Biochemist: The target is a bacterial peptide chain release factor N(5)-glutamine methyltransferase.

Target sequence: MKISEALKSTKIELDSSNLAWRFLSFYLKQPKEWVFLNSNLELENENEFFCLINRYKNGEPFEYITGVCEFLGREFSVGKGVLIPRFETEILVEKALNVAKNYATPKICEIGIGSGIISISLALELEKAKFSATDISLEAIKFARKNIDKFGVEIEINHTSLLDGVNDKFDIIVSNPPYIADDYELDIWVKNEPKTALFGGAKGDELLKQIINLAKTRTKYLICEIGYDQKASLSKELEDCGFEYEFYKDLAGFDRGFVAKIKE

Starting binder: RRRLRRFFRRNRREFLALLFALFRFANRRFDRYGRYFRYDGYRGRNSDDYRYYDQLFDLLYDFLQDVYYYFFGEDR

Co-folded model of the target and the binder:
């Protein structure tokens, strides 16, 4: 069939024009502009193309099918076993960069490195910073190391929970930890991401509270992404642990994170 | 119509550069919003917002293809 016919069929099958263009661009290994200009050409091995469409329809996330995800204009390797980067996490990186500008050689630690998007993005902007990270997932660390090699940055990764066995102090701790309540219902594509990257406990905020409490003696600044309904409970935890803090919103206007500084 | 077509044919390189710049800009914005709506655990891709932006982007793509084929195309 022609590429134009496959495009039209896929728009209907997925109820999405965006995904139809993305799938064809991926399969043809061509930018969408090429697909736009060459849509009258024959699609080779069309059965292989529609196998990709069926994988997505059966719940495999698009970014796991392609193996990559864009974050801050860069392409990161992702796959089964690691959280797919979220757009709102770019705001976390921006907040961390603003804090890091106050240091000549900041020591930065990420709790839960995942695919490496936060630490790698920071390292590419901060030549003199020193980076450490932790993650409980060996599969996540595999993707983080692949991305570290890809971008040529230096990050020390420890396979551990939170900061267990890490005794250093840091200028800045960053984290996008799991913060979804255990009983929250998810769409099928989110369900195929690792549960340990999504669920933060019965109320959702339990890991965030643990991070706040351990950070109070380990860092000057703590910057975390949060769930939309957690500002009130986390404000109390931040105050009890001696932080001054400011919450920030995502582009949709939901509370999405905080920047906290330990009081002197 | 005839005056507009003549203008774009005279400025083919510049107009094509603008057309694809608009295409890339819109595409990057929609890809970012599409990922946001797919993976926000509180909204999902079946939200009314996602469907609205997807339909709008589909109309934009169809318009850009019609513009291209009107001025430079041989077949429909």
């Amino acid at each position: 069939m022609k590429i134009s016919e496959a495009l039209k069929s896929t728009k209907i099958e997925l109820d999405s024009s965006n995904l139809a263009w993305r799938f064809l661009s991926f399969y043809l290994k061509q930018p969408k502009e090429w697909v736009f200009l060459n849509s009258n050409l024959e699609l080779e091995n069309e059965n292989e193309f529609f196998c990709l469409i069926n994988r997505y329809k059966n719940g495999e996330p698009f970014e796991y099918i392609t193996g990559v995800c864009e974050f801050l204009g860069r392409e990161f390797s992702v796959g089964k076993g690691v959280l797919i980067p979220r757009f709102e996490t770019e705001i976390l990186v921006e907040k961390a960069l603003n804090v890091a500008k106050n240091y000549a050689t900041p020591k930065i630690c990420e709790i839960g490195i995942g695919s490496g998007i936060i630490s790698i993005s920071l390292a590419l902007e901060l030549e003199k910073a020193k980076f450490s990270a932790t993650d409980i997932s060996l599969e996540a660390i595999k993707f983080a190391r692949k991305n570290i090699d890809k971008f040529g940055v230096e990050i020390e990764i420890n396979h551990t929970s939170l900061l267990d066995g890490v005794n250093d102090k840091f200028d800045i701790i960053v984290s996008n930890p799991p913060y979804i309540a255990d009983d929250y219902e998810l769409d099928i594509w989110v369900k195929n991401e690792p549960k340990t990257a999504l669920f933060g406990g019965a109320k959702g905020d339990e890991l965030l509270k643990q991070i706040i409490n351990l950070a109070k003696t380990r860092t000057k600044y703590l910057i975390c992404e949060i769930g939309y309904d957690q500002k009130a409970s986390l404000s109390k935890e931040l105050e009890d642990c001696g932080f001054e803090y400011e919450f920030y919103k995502d582009l949709a206007g939901f509370d999405r994170g905080f920047v906290a500084k330990i009081k002197e | 119509r005839r005056r507009l077509r003549r203008f774009f044919r005279r400025n083919r390189r510049e107009f094509l550069a603008l057309l694809f710049a608009l295409f890339r800009f819109a595409n990057r914005r929609f890809d970012r919003y599409g990922r946001y709506f797919r993976y926000d655990g509180y909204r999902g891709r079946n939200s009314d917002d996602y469907r609205y932006y997807d339909q709008l982007f589909d109309l934009l793509y169809d318009f850009l293809q019609d513009v291209y084929y009107y001025f430079f195309g041989e077949d429909r």

Structural biologist: All structures and effects on binding here are computed predictions, not measurements.

Biochemist: The first trial is p.Phe23Gln, where the binder's phenylalanine rests against target Lys32, Glu33 and Phe36. What happens?

Structural biologist: Predicted affinity falls sharply, and the binder can no longer be placed reliably. A polar amide is probably a poor substitute for the ring's broad nonpolar surface.

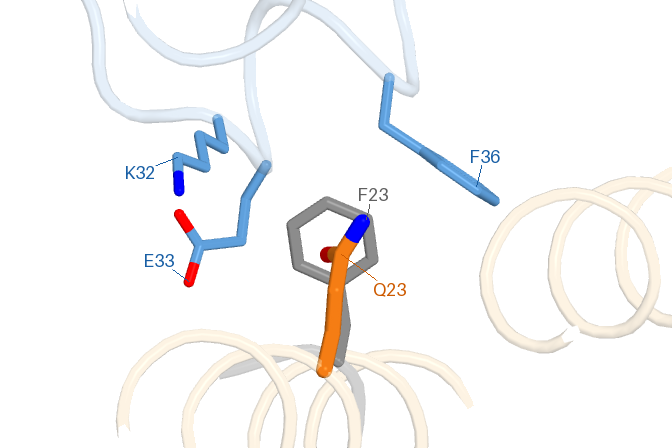
The p.Phe23Gln site, with the old side chain gray, the new one orange, and target Lys32, Glu33 and Phe36 blue. These views use one predicted model apiece and draw its polar contacts as dashes; the text goes by what most predictions agree on, which may be fewer bonds.

Biochemist: What about p.Tyr36Lys? The tyrosine lies against target Glu88 and Ala252.

Structural biologist: That is a predicted loss, with no dependable bound structure. Lysine could in principle pair with Glu88, but ring packing seems to matter more.

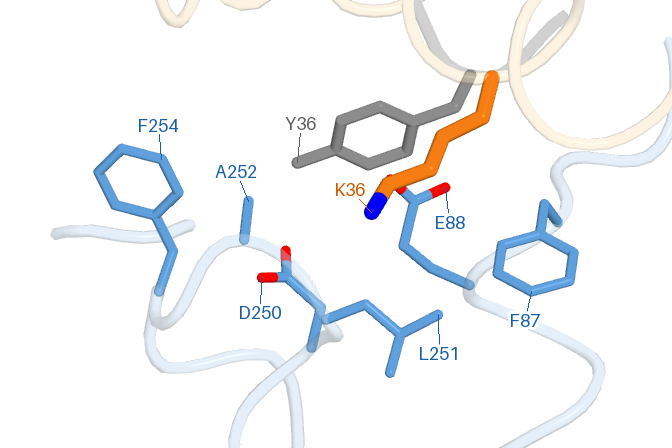
The p.Tyr36Lys site, with target Phe87, Glu88 and Ala252.

Biochemist: And p.Tyr39Val/p.Tyr50Phe? Binder Tyr39 contacts target Pro61, Glu63, Ile84 and Arg86, its side chain hydrogen-bonding to Glu63. Binder Tyr50 hydrogen-bonds to target Ser16.

Structural biologist: Predicted binding is reduced, and the binder's placement becomes uncertain. Both hydroxyls disappear and valine fills less space, so either substitution could be responsible.

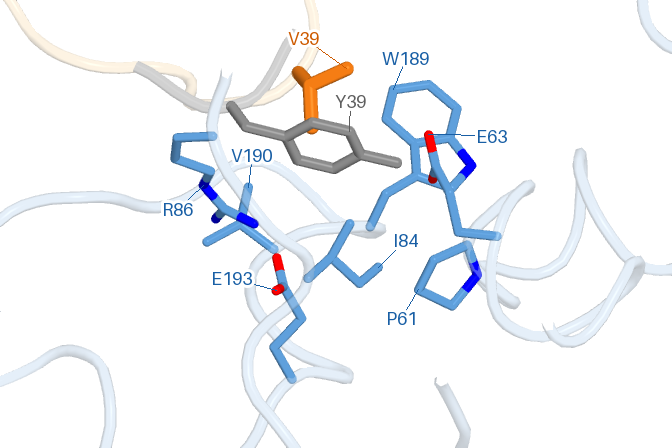
The p.Tyr39Val site, with target Pro61, Glu63, Ile84 and Arg86.

Biochemist: Next is p.Phe20Leu/p.Asn27Ser. The phenylalanine touches target Glu33, Phe36 and Leu37, and the asparagine leans on and hydrogen-bonds to target Lys32.

Structural biologist: Predicted affinity rises, making this the current lead. Leu20 contacts target Leu37, Ser27 keeps the hydrogen bond, and binder Tyr36 gains packing against target Phe87. Smaller side chains may let the helix settle better, though neither can take the credit alone.

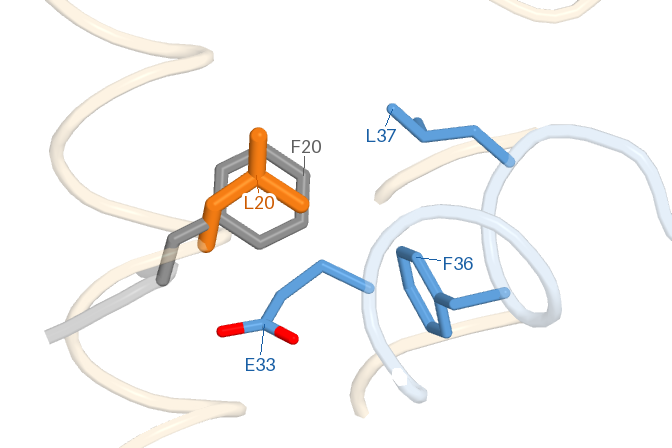
The p.Phe20Leu site, with target Glu33, Phe36 and Leu37.

Biochemist: What does p.Asp40Glu/p.Arg43Lys do in the binder's loop? Asp40 has no stable partner, while Arg43's contacts include salt bridges to target Glu88 and Glu225.

Structural biologist: Predicted binding is unchanged, so the current lead stays. Glu40 pairs with target Arg256 and Lys43 with target Asp250, perhaps trading one set of salt bridges for an equivalent one.

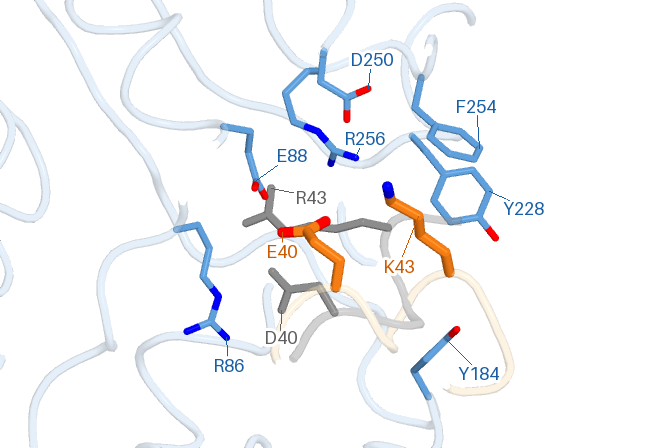
The p.Asp40Glu/p.Arg43Lys sites, with target Glu88, Asp250 and Arg256.

Biochemist: In the second helix, how does p.Tyr68Glu fare? That tyrosine covers target Phe36 and Leu37.

Structural biologist: It brings a large predicted loss, and no convincing complex emerges. A carboxylate is costly to strip of water, which likely makes it unsuitable for this hydrophobic patch.

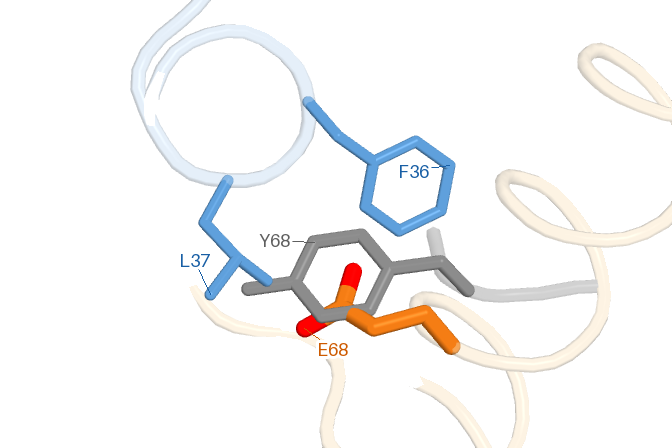
The p.Tyr68Glu site, with target Phe36 and Leu37.

Biochemist: Consider p.Ser27Tyr/p.Arg43Leu. The serine hydrogen-bonds to target Lys32, and the arginine pairs with target Glu88 and Glu225.

Structural biologist: Predicted affinity falls. Tyr27 rests against target Lys32, and Leu43 against target Tyr228 and Arg256, while binder Asp31 loses its salt bridge to Lys32. The packing apparently fails to repay the lost polar interactions.

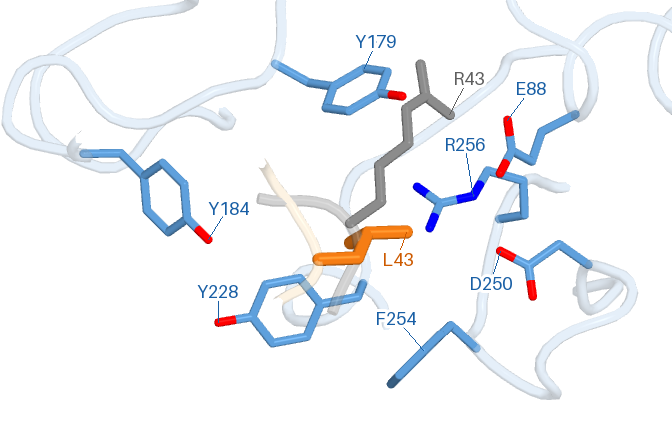
The p.Arg43Leu site, with target Glu88, Tyr228 and Arg256.

Biochemist: What of p.Arg35Asp? The arginine hydrogen-bonds to the backbone of target Glu70.

Structural biologist: Predicted binding is improved, and the substitution joins the current lead. Binder Asp35 and Asp31 both gain salt bridges to target Arg22. That charge match plausibly outweighs having Asp35 near the target's acidic Glu63.

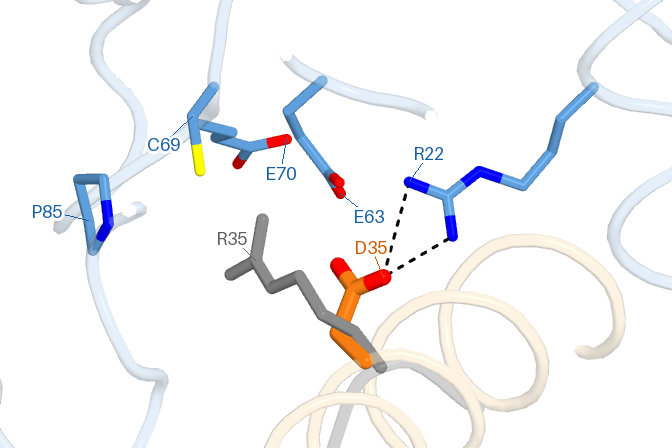
The p.Arg35Asp site, with target Arg22, Glu63 and Glu70.

Biochemist: Then comes p.Tyr50Arg/p.Asp58His. The tyrosine hydrogen-bonds to target Ser16; the aspartate has a salt bridge to target Lys11 and a hydrogen bond to target Ser17.

Structural biologist: Predicted affinity holds steady, so neither is adopted. Arg50 forms a salt bridge with target Asp15, while His58 keeps the hydrogen bond but loses the bridge to Lys11. The effects may cancel.

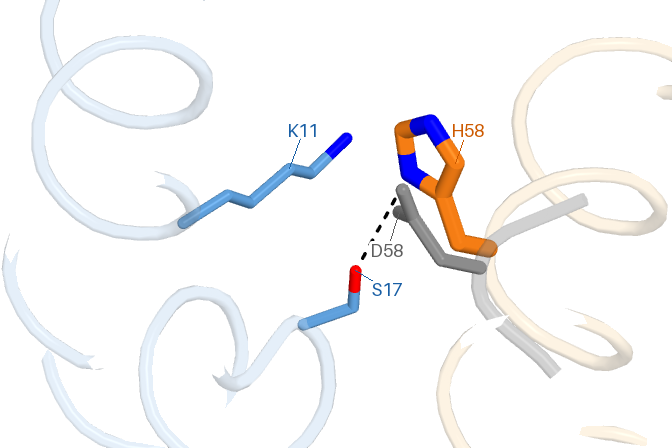
The p.Asp58His site, with target Lys11 and Ser17.

Biochemist: And p.Tyr42Met/p.Arg43Tyr? Binder Tyr42 sits among target Tyr179, Ile180, Tyr184, Gly227 and Tyr228. In the current lead, Arg43 only grazes target Phe254.

Structural biologist: There is no clear predicted change, and the pair is left behind. Met42 contacts target Tyr228, and both new residues meet Phe254. The loop seems to accept alternative packing.

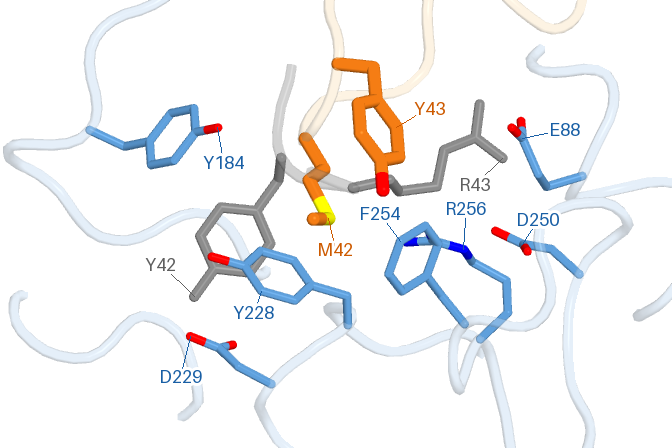
The p.Tyr42Met/p.Arg43Tyr sites, with target Tyr184, Tyr228 and Phe254.

Biochemist: What does p.Asp58His do alone, replacing the partner of target Lys11 and Ser17?

Structural biologist: Predicted binding is reduced. Histidine still hydrogen-bonds to Ser17, so the missing salt bridge is the likely cost. This suggests binder Arg50 compensates in the earlier pair.

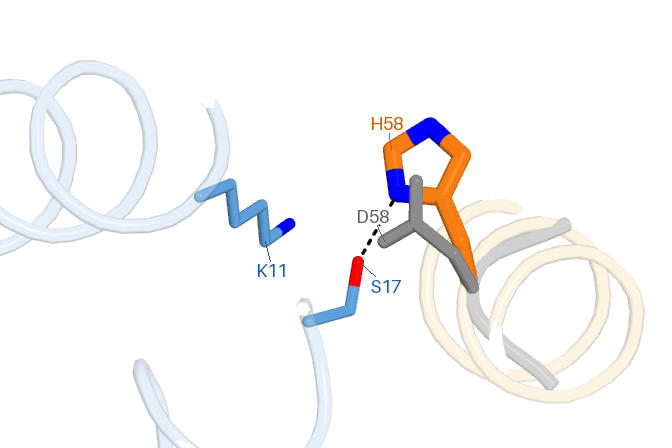
The p.Asp58His site, with target Lys11 and Ser17.

Biochemist: How about p.Tyr50Arg/p.Tyr61Thr? Binder Tyr50 hydrogen-bonds to target Ser16, and Tyr61 lies against target Trp21.

Structural biologist: This is a predicted gain, and both enter the current lead. Arg50 engages the carboxylate and backbone of target Asp15. Thr61 makes only glancing contact, but binder Phe57 now meets Trp21, and binder Gln65 hydrogen-bonds to the target's Ser39 and Phe36 backbone. The histidine trials suggest Arg50 helps; threonine's share is unresolved.

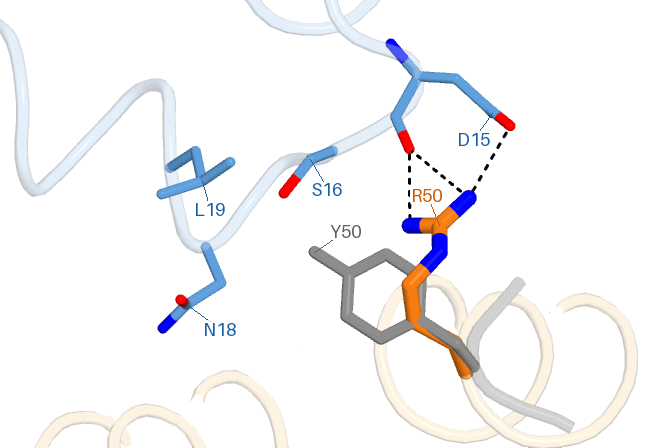
The p.Tyr50Arg site, with target Asp15 and Ser16.

Biochemist: Next is p.Phe30Ala/p.Asp58His. Binder Phe30 hydrogen-bonds through its backbone to target Asn18, and Asp58 still engages target Lys11 and Ser17.

Structural biologist: Predicted affinity falls. Ala30 touches Asn18, which loses its hydrogen bond with binder Asp31. His58 hydrogen-bonds to Lys11, probably a weak replacement for the charge pair.

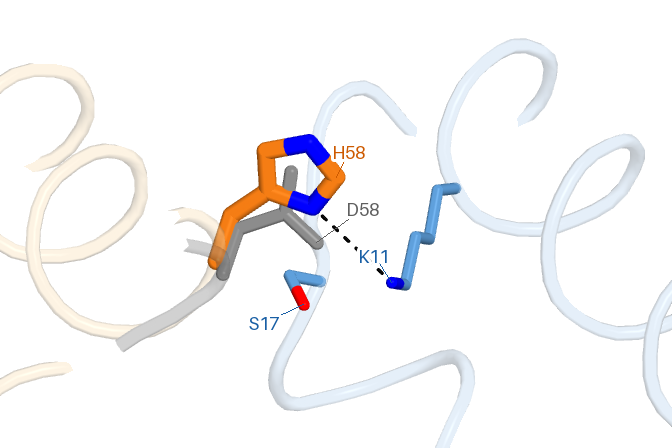
The p.Asp58His site, with target Lys11 and Ser17.

Biochemist: What happens with p.Leu20Tyr? The leucine nestles against target Phe36 and Leu37.

Structural biologist: A predicted loss follows. Tyrosine contacts target Glu33 instead, suggesting that the larger, more polar side chain fits the hydrophobic patch less well.

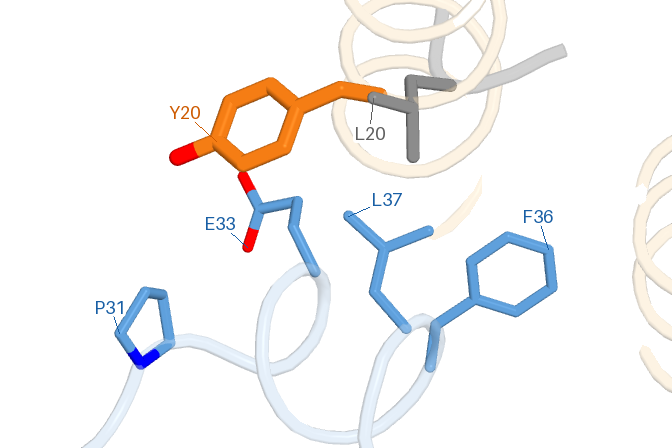
The p.Leu20Tyr site, with target Glu33, Phe36 and Leu37.

Biochemist: And p.Arg24Ala/p.Tyr69Phe? The arginine forms a salt bridge with target Glu33, while the tyrosine just brushes target Phe36, Leu37, Ser39 and Asn40.

Structural biologist: Predicted binding is unchanged, and the current lead stands. Ala24 still touches Glu33, and Phe69 remains peripheral. This salt bridge appears dispensable.

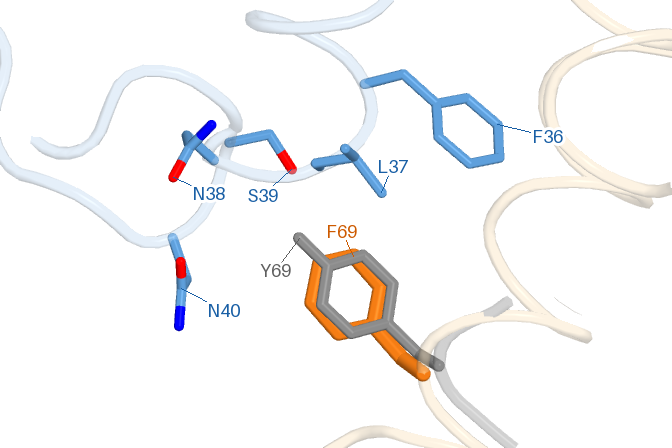
The p.Tyr69Phe site, with target Phe36, Leu37, Ser39 and Asn40.

Biochemist: What about p.Phe30Ala alone, where the binder's backbone bonds to target Asn18?

Structural biologist: Predicted affinity stays level, so it is not carried forward. Alanine keeps that bond, which needs no ring. This points to p.Asp58His as the main liability when the two are combined.

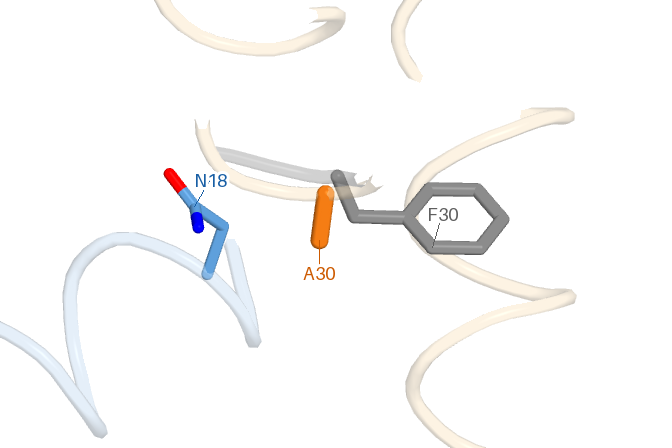
The p.Phe30Ala site, with target Asn18.

Biochemist: How does p.Leu64Glu fare? The leucine presses against target Phe36.

Structural biologist: Predicted binding is greatly reduced. Glutamate still touches Phe36, but holding a charge against that nonpolar ring probably carries a heavy desolvation cost.

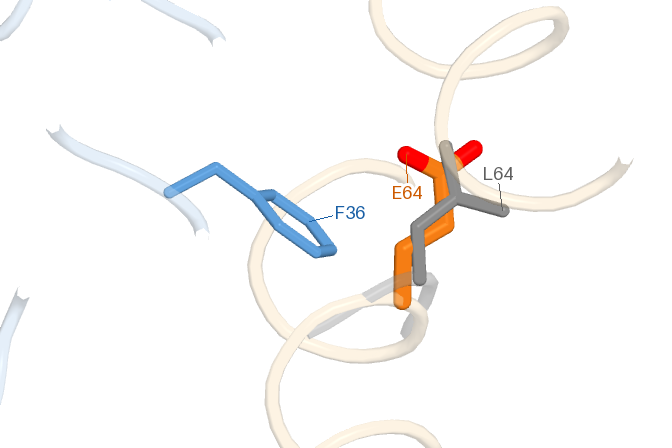
The p.Leu64Glu site, with target Phe36.

Biochemist: And p.Leu22Ile/p.Tyr69Phe? Binder Leu22 has no consistent target contact, and Tyr69 skims target Phe36, Leu37, Ser39 and Asn40.

Structural biologist: The pair gives a predicted loss. Ile22 also lacks a partner, Phe69 meets target Asn40, and binder Phe57 and Asp58 lose packing against target Ser17. The substituted residues' contacts do not explain the result. Since Phe69 is tolerated in another pair, beta-branched isoleucine may be disturbing the helix.

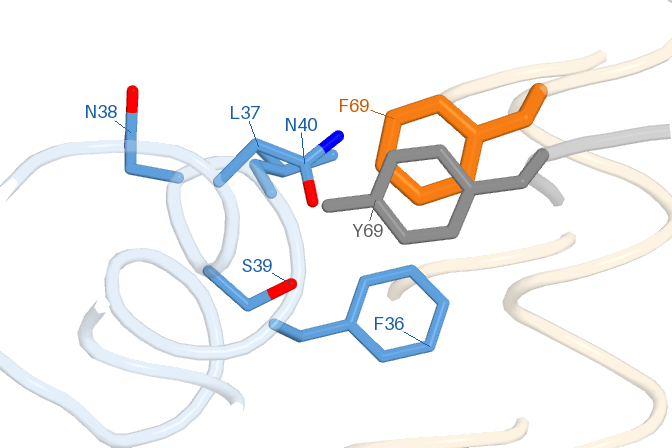
The p.Tyr69Phe site, with target Phe36, Leu37, Ser39 and Asn40.

Biochemist: Which design comes out best overall?

Structural biologist: The one carrying p.Phe20Leu/p.Asn27Ser/p.Arg35Asp/p.Tyr50Arg/p.Tyr61Thr. Its interface is modelled with confidence, and predicted binding is greatly improved over the start.

Its sequence: RRRLRRFFRRNRREFLALLLALFRFASRRFDRYGDYFRYDGYRGRNSDDRRYYDQLFDLLTDFLQDVYYYFFGEDR

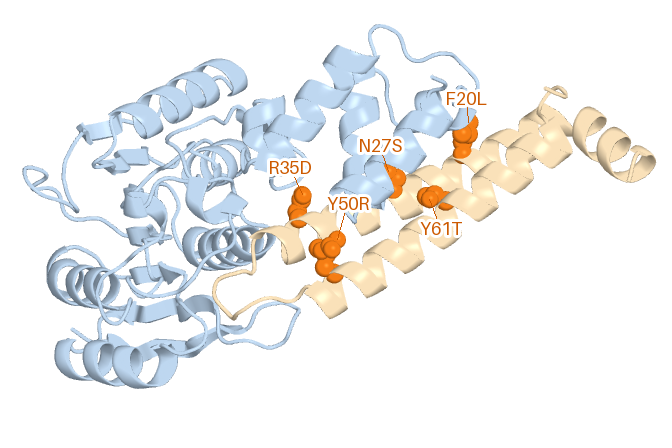
The whole final complex, with the target pale blue, the binder pale orange, and side chains that differ from the start as orange spheres.

Biochemist: So what does this target want from a binder?

Structural biologist: The predictions favor nonpolar cover around target Phe36 and Leu37, supplied by binder Leu20, Phe23, Leu64 and Tyr68. They also favor matched charges: binder Asp31 and Asp35 at target Arg22, Asp58 at target Lys11, and probably Arg50 at target Asp15. Binder Tyr36 looks worth keeping aromatic. Less certainly, so does Tyr39, and a small hydrogen-bonding residue seems to suit position 27. Binder positions 24, 30, 40, 42, 43 and 69 appear to tolerate some change.

Above all, the predictions argue against glutamate at binder positions 64 or 68 and glutamine at 23. Lysine at 36, tyrosine at 20 and histidine at 58 bring smaller predicted losses.